Reshaping a minibinder against a Maritimibacter tail assembly protein

The target was a putative tail assembly protein from Maritimibacter, possibly just one domain of it.

Target sequence: MHWSERWLGKPYAVLGRGPDAFDCLGLFMAVQNAEFGLSLDYGLVPLGPAEEDARARHIGAWRKVGVARQGDAVLIRHGRGWHVGVALDNSRMLHCTEPASVIEPYRSPKWGKRLEGVYTYVH

Starting binder: MTREELRRLGRSIRRYAERVLEARERGEPVDFDRALLRMQFSAFAEAVPDDEEGRRDAEELRRLLRRLA

Every structure and every effect on binding described here came from computation, not from experiment.

Step 1. Asp33→Lys/Ala43→Leu/Phe44→Thr was predicted to make the binder far less potent than the starting design. In helix 2, Lys33 gave up aspartate's hydrogen bond to the backbone of target Gly60 and its packing against Ile59. Leu43 reached target Asp23 and Leu25 instead of Leu15, which Thr44 only grazed. The larger residue at 43 may have crowded the interface.

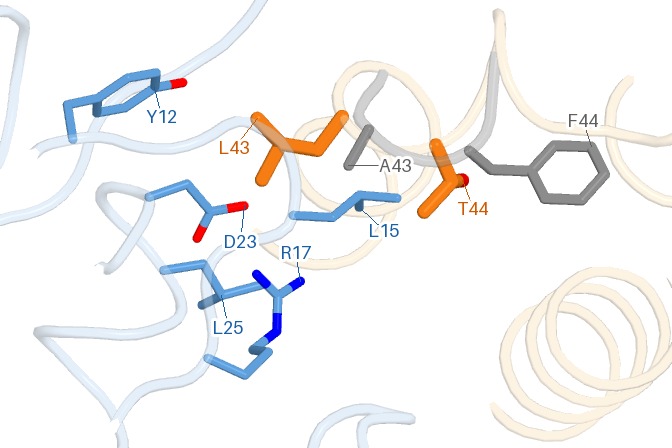
Ala43→Leu/Phe44→Thr near target Leu15, Asp23 and Leu25, with old side chains gray, new ones orange and target residues blue. Throughout, dashed lines are the polar contacts of just the one model drawn; the text goes by what most predictions agree on, which may be fewer bonds.

Step 2. Honestly, the Arg19→Val/Phe32→His mutant looked like a big setback in the predictions. Arg19 had formed a salt bridge with target Asp53, and Phe32 had filled a pocket lined by target Phe28, Trp62, Ala73, Leu75, Val84 and Tyr119. The mutant could not be placed reliably, so its contacts were unknown, but a polar histidine probably suited that greasy pocket poorly.

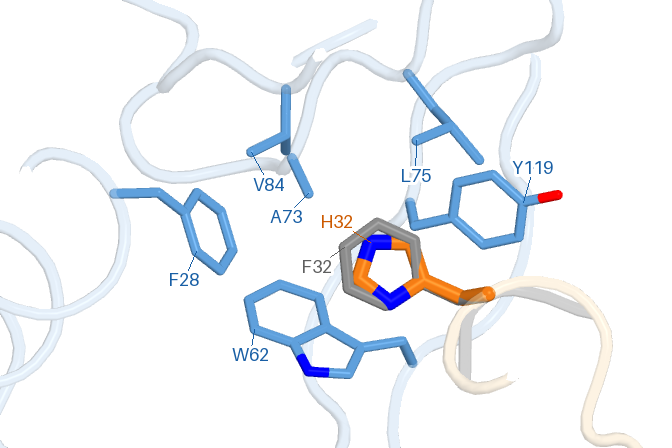
Phe32→His with target Phe28, Trp62, Ala73, Leu75, Val84 and Tyr119.

Step 3. We classed Ala23→Leu/Asp31→Glu/Glu46→Asp as neutral for predicted affinity. The longer Leu23 and Glu31 settled against target Ile59 and Tyr119, respectively, while the shorter Asp46 let go of target Val14. The binder's Arg19 also lost its salt bridge, so gains and losses may have cancelled.

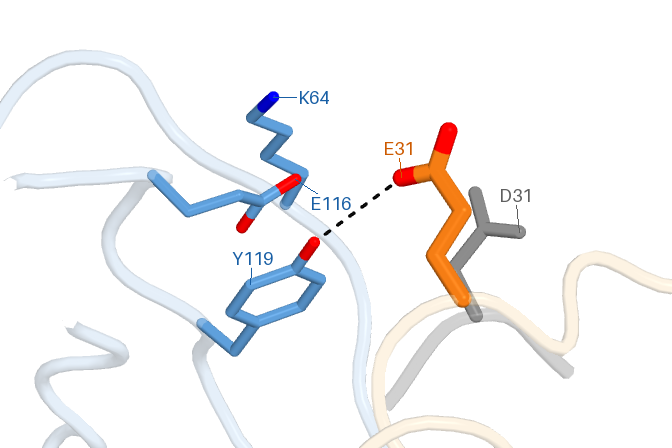
Asp31→Glu near target Lys64, Glu116 and Tyr119.

Step 4. Arg15→Lys/Phe32→Asn/Leu36→Phe left the binder much less potent, by prediction, than the current lead, still the starting design. Lys15 preserved the salt bridge to target Glu52, and Phe36 added target Leu25, Phe28 and Trp62 to its contacts. But Asn32 held only Trp62 and Tyr119 of the target's pocket. Again, a polar residue at 32 was the likely culprit.

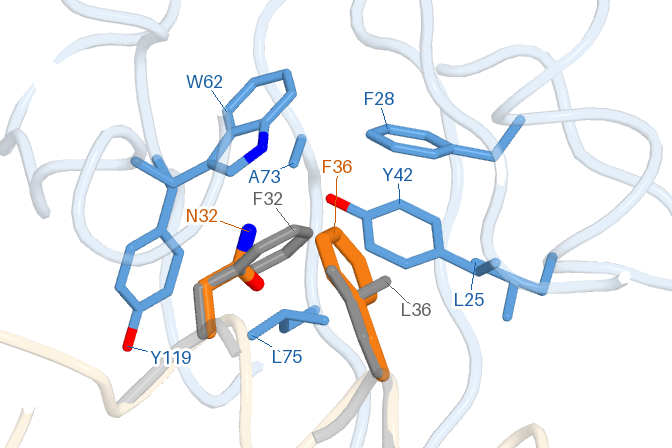
Phe32→Asn/Leu36→Phe among target Leu25, Phe28, Tyr42, Trp62 and Tyr119.

Step 5. The Arg19→Met/Ala35→Ile/Arg38→Tyr/Gln40→Leu mutant looked like a wash in the model. Met19 traded the salt bridge for packing on target Ile59, and Ile35 extended to target Glu116. Tyr38 loosened from target Trp82, while Leu40 kept target Leu25 but lost both packing and a backbone hydrogen bond at Tyr42. Those two polar links appeared replaceable.

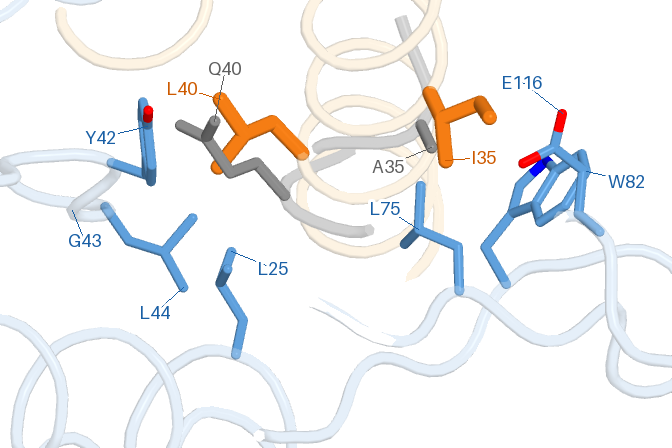
Ala35→Ile/Gln40→Leu with target Leu25, Tyr42, Leu75, Trp82 and Glu116.

Step 6. Arg15→Tyr/Pro29→Gln/Ala35→Trp was classed as affinity-reducing in the calculations. Tyr15 still touched target Glu52 but could not pair with its charge, and Gln29 lost proline's contact with target Arg63. Trp35 stayed on target Leu75 and Trp82 and hydrogen-bonded to Glu116, yet binder Phe32 slipped off target Val84 and Arg19 lost its salt bridge. Together, those losses presumably outweighed the new bond.

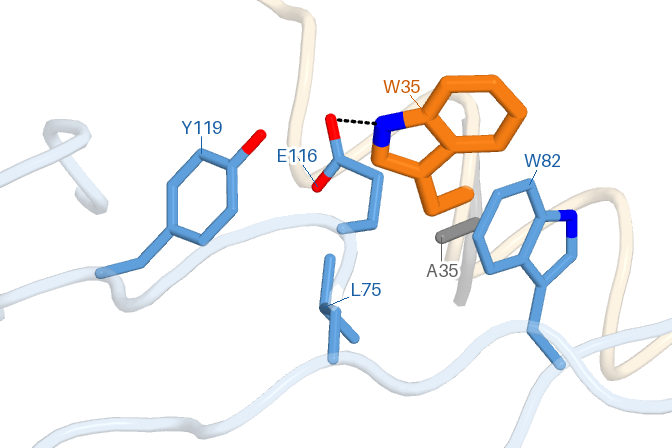
Ala35→Trp beside target Leu75, Trp82 and Glu116.

Step 7. With Leu9→Tyr/Arg19→Gly/Gln40→Phe, the binder was predicted to be about as potent as the current lead. Tyr9 found target Leu44, where leucine had made only glancing contacts nearby. Phe40 packed against target Leu25 and Tyr42 without glutamine's hydrogen bond, and Gly19 dropped the salt bridge. Hydrophobic packing may have compensated. Since position 19 could lose its side chain here, histidine became the stronger suspect in step 2.

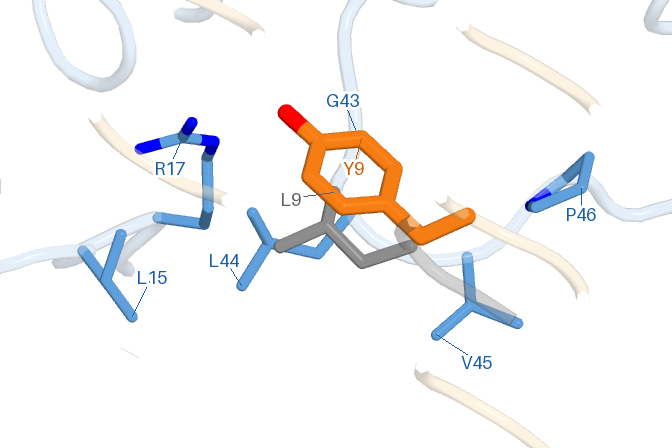
Leu9→Tyr near target Leu15, Gly43, Leu44 and Val45.

Step 8. The Glu5→Arg/Leu9→Ala mutant looked like an improvement in predicted binding, and it became the current lead. In helix 1, Arg5 reached target Pro46, whereas glutamate had had no stable partner. Ala9, though smaller than leucine, packed against target Leu44 and Val45, and binder Ser12 gained hydrogen bonds to target Glu52 and Arg55. Perhaps the helix now sat more snugly against this target loop.

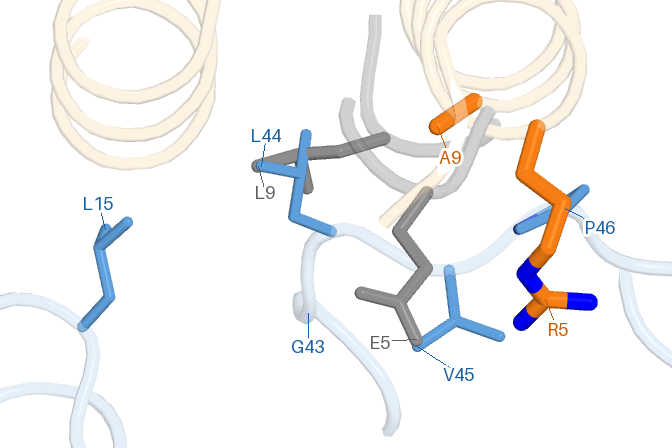
Glu5→Arg/Leu9→Ala along target Gly43, Leu44, Val45 and Pro46.

Step 9. Asp33→Ile/Met39→Ile fell into the affinity-neutral class, as computed. Ile33 exchanged the hydrogen bond to target Gly60 for wider packing on Tyr42, Ile59 and Trp62. Ile39 added target Cys24, Leu25 and His83 to methionine's Trp82 and Val84. However, binder Arg5 and Arg8 left target Pro46, possibly offsetting that fuller fit. Neither mutation was kept at this point.

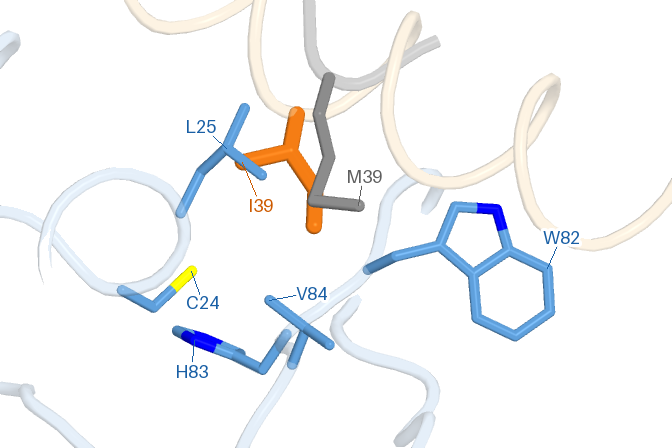
Met39→Ile against target Cys24, Leu25, Trp82, His83 and Val84.

Step 10. Ser12→Glu/Ala43→Arg was expected to render the binder far less potent than the current lead. Glu12 lay against target Gly43, Leu44 and Pro46, without serine's hydrogen bonds to Glu52 and Arg55. Arg43 made firmer contacts than alanine, packing on target Leu15 and hydrogen-bonding to Tyr12. Still, both long, charged side chains may have been too much for sites that had held small ones.

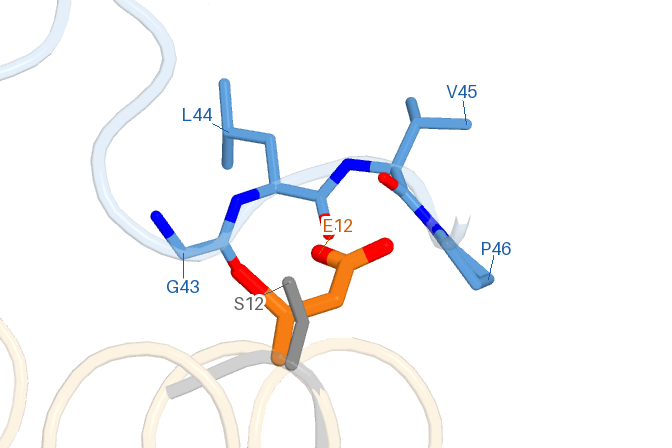
Ser12→Glu near target Gly43, Leu44, Val45 and Pro46, with the old binder laid onto the new pose.

Step 11. Frankly, the Asp33→Val/Gln40→His mutant looked like a move backward for modelled binding. Val33 gained target Tyr42 but lost the bond to Gly60. His40 was busier than glutamine, hydrogen-bonding to target Arg17 and the Asp41 backbone and adding Leu25, Met29 and Leu44. These local gains did not explain the result; the cost may have lain in helix 1, where Arg5, Ala9 and Ser12 each lost a contact.

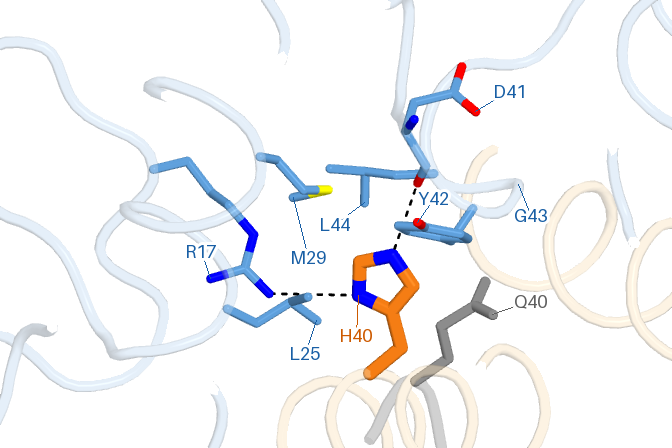
Gln40→His among target Arg17, Leu25, Met29, Asp41, Tyr42 and Leu44.

Step 12. Ser12→Asn/Met39→Ile/Ala43→Gly was classed as enhancing predicted affinity and took over as the current lead. Asn12 kept a hydrogen bond to target Arg55, lost the one to Glu52, and added a bond to the Gly43 backbone and packing on Pro46. Ile39 again spread into the target patch around Cys24, Leu25 and His83. The binder's Gly43 hardly touched anything but may have made room. No mutation could be credited alone.

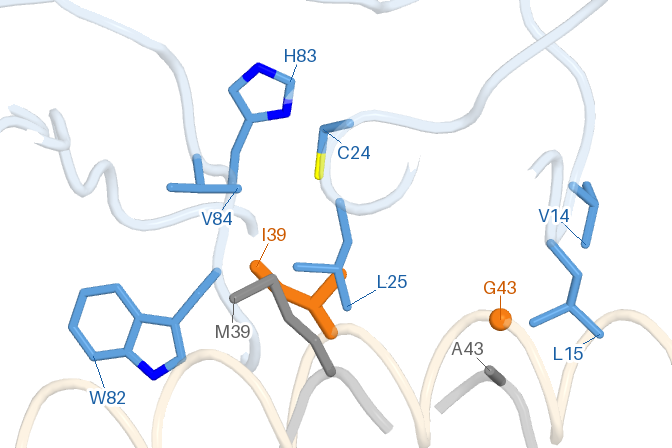
Met39→Ile/Ala43→Gly with target Val14, Leu15, Cys24, Leu25, Trp82 and Val84.

Step 13. Tyr16→Phe/Leu36→Ile/Gln40→Phe/Pro49→Arg made the binder more potent in the predictions, and all four were carried forward. Phe16 stayed on target Tyr42 and Ile59 while swapping Arg55 for His58. Phe40 added target Leu15 to Leu25 and Tyr42, plausibly a better match than glutamine for that nonpolar surface, although it had been part of a neutral set in step 7. Ile36 kept leucine's partners, and Arg49 stayed off the interface. Meanwhile, binder Arg5 and Arg8 reached target Leu44, and Arg15 paired with target Asp41.

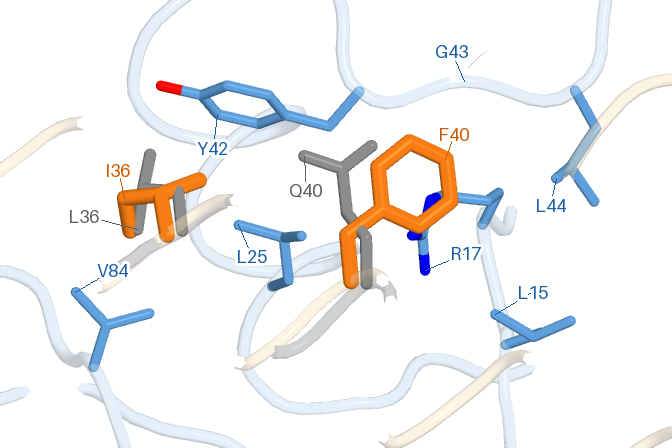
Leu36→Ile/Gln40→Phe against target Leu15, Leu25, Tyr42 and Val84.

Step 14. The Met1→Val/Arg5→Tyr/Pro29→Asp/Ile39→Leu mutant looked like a setback for computed binding. Val1 lost methionine's hold on target Leu15 and Leu44, though Tyr5 touched both and hydrogen-bonded to the Leu15 backbone. Asp29 barely reached target Arg63, where proline had packed. Leu39 retained all of isoleucine's partners, so the losses at 1 and 29 seemed likelier causes.

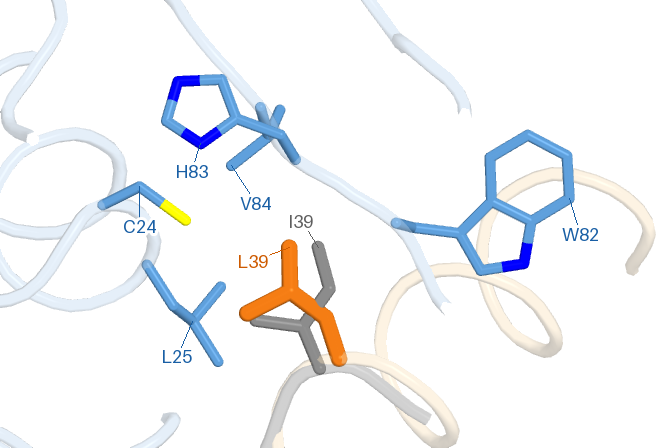
Ile39→Leu against target Cys24, Leu25, Trp82, His83 and Val84.

Step 15. We classed Asn12→Ser/Arg19→Lys/Phe40→Ile/Phe44→Met as sharply reducing predicted affinity. Ile40 lost target Leu15 and Tyr42, keeping Leu25 and picking up Leu44. Lys19 lost target Asp53 and Ile59, retaining Ala56. Ser12 actually gained contacts, and Met44 remained marginal. Losing the ring at 40 may have hurt this lead, whose Met1, Arg5 and Arg8 also gave up contacts.

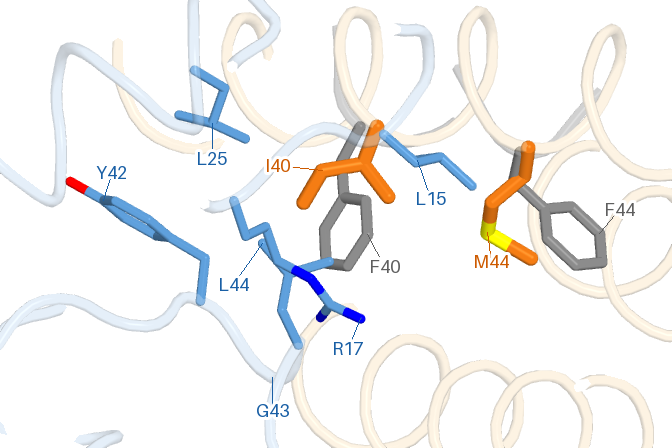
Phe40→Ile/Phe44→Met near target Leu15, Leu25, Tyr42 and Leu44.

Step 16. Pro29→Arg/Arg38→Pro/Glu46→Asp was predicted to leave the binder far less potent than the current lead. Arg29 came away from the like-charged target Arg63, and Asp46 again fell short of target Val14. Pro38 still touched target Trp82, but proline cannot donate a backbone hydrogen bond and may have distorted helix 2, which carried the main hydrophobic contacts.

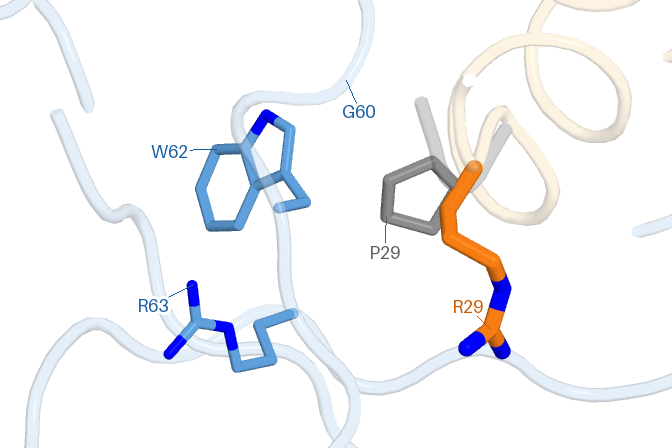
Pro29→Arg near target Gly60, Trp62 and Arg63.

Step 17. Honestly, the Phe16→Gly/Ile39→Tyr/Phe44→Pro mutant looked like a major loss in the model. Gly16 abandoned target Tyr42, His58 and Ile59. Tyr39 kept target Cys24 and Leu25 but lost Trp82, His83 and Val84, suggesting that its ring did not fit. Pro44 packed on target Leu15, though it and Gly16 could each have destabilized a helix.

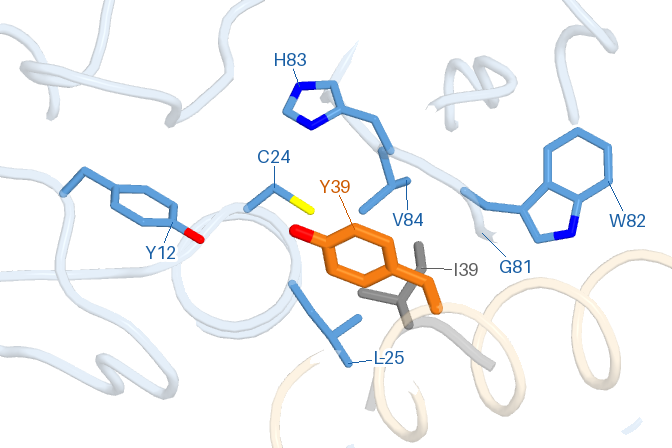
Ile39→Tyr with target Cys24, Leu25, Trp82, His83 and Val84.

Step 18. Ala9→Trp/Asn12→Ile was classed as affinity-reducing by prediction. Trp9 reached target Leu15 and Arg17, beyond alanine's light touch, while Ile12 could only pack against target Gly43, where asparagine had hydrogen-bonded. Binder Arg5 and Arg8 left target Leu44, and Arg15 switched from target Asp41 to Glu52. The missing bond, the added bulk or both may have shifted helix 1.

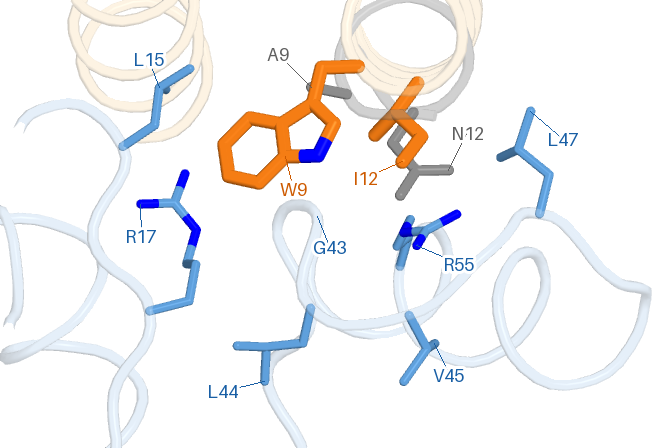
Ala9→Trp/Asn12→Ile near target Leu15, Arg17, Gly43 and Leu44.

The best design overall was the lead from step 13, which also carried the mutations of steps 8 and 12. It had a confidently modelled interface and was predicted to bind far better than the starting binder.

Final binder: MTRERLRRAGRNIRRFAERVLEARERGEPVDFDRAILRIFFSGFAEAVRDDEEGRRDAEELRRLLRRLA

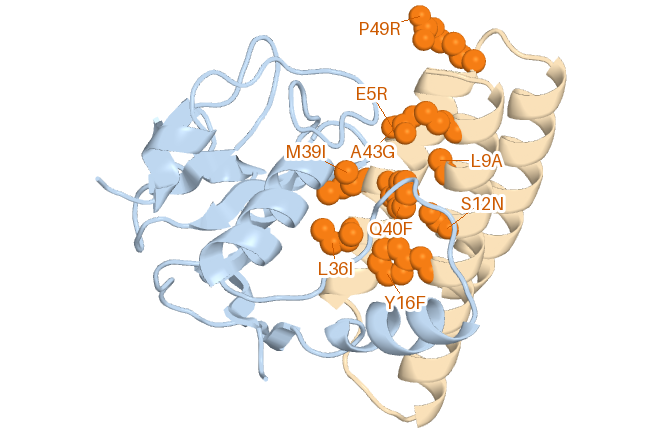
The final complex, with the target pale blue, the binder pale orange and side chains that differ from the start as orange spheres.

So what did this target want? With the caution that mutations always came in groups, the predictions favored a hydrophobic face on binder helix 2: Phe32 in the pocket around target Phe28, Trp62 and Tyr119, aliphatic residues at 36 and 39 over target Leu25 and Val84, and Phe40 against target Leu15, Leu25 and Tyr42. Position 43 fared best as glycine or alanine.

On helix 1, they favored an aromatic ring at 16 against target Tyr42 and Ile59, a small hydrogen-bonding residue at 12, and alanine at 9 alongside Arg5. Arg15 and Arg19 paired with target acids, although the bridge from 19 seemed dispensable. In the loop, Pro29 was worth keeping against target Arg63.

The predictions disfavored designs with polar residues at 32, bulk at 43, tyrosine at 39, glutamate or isoleucine at 12, or proline within helix 2. Extra contacts at a mutated site often brought no predicted benefit when the binder lost its grip elsewhere.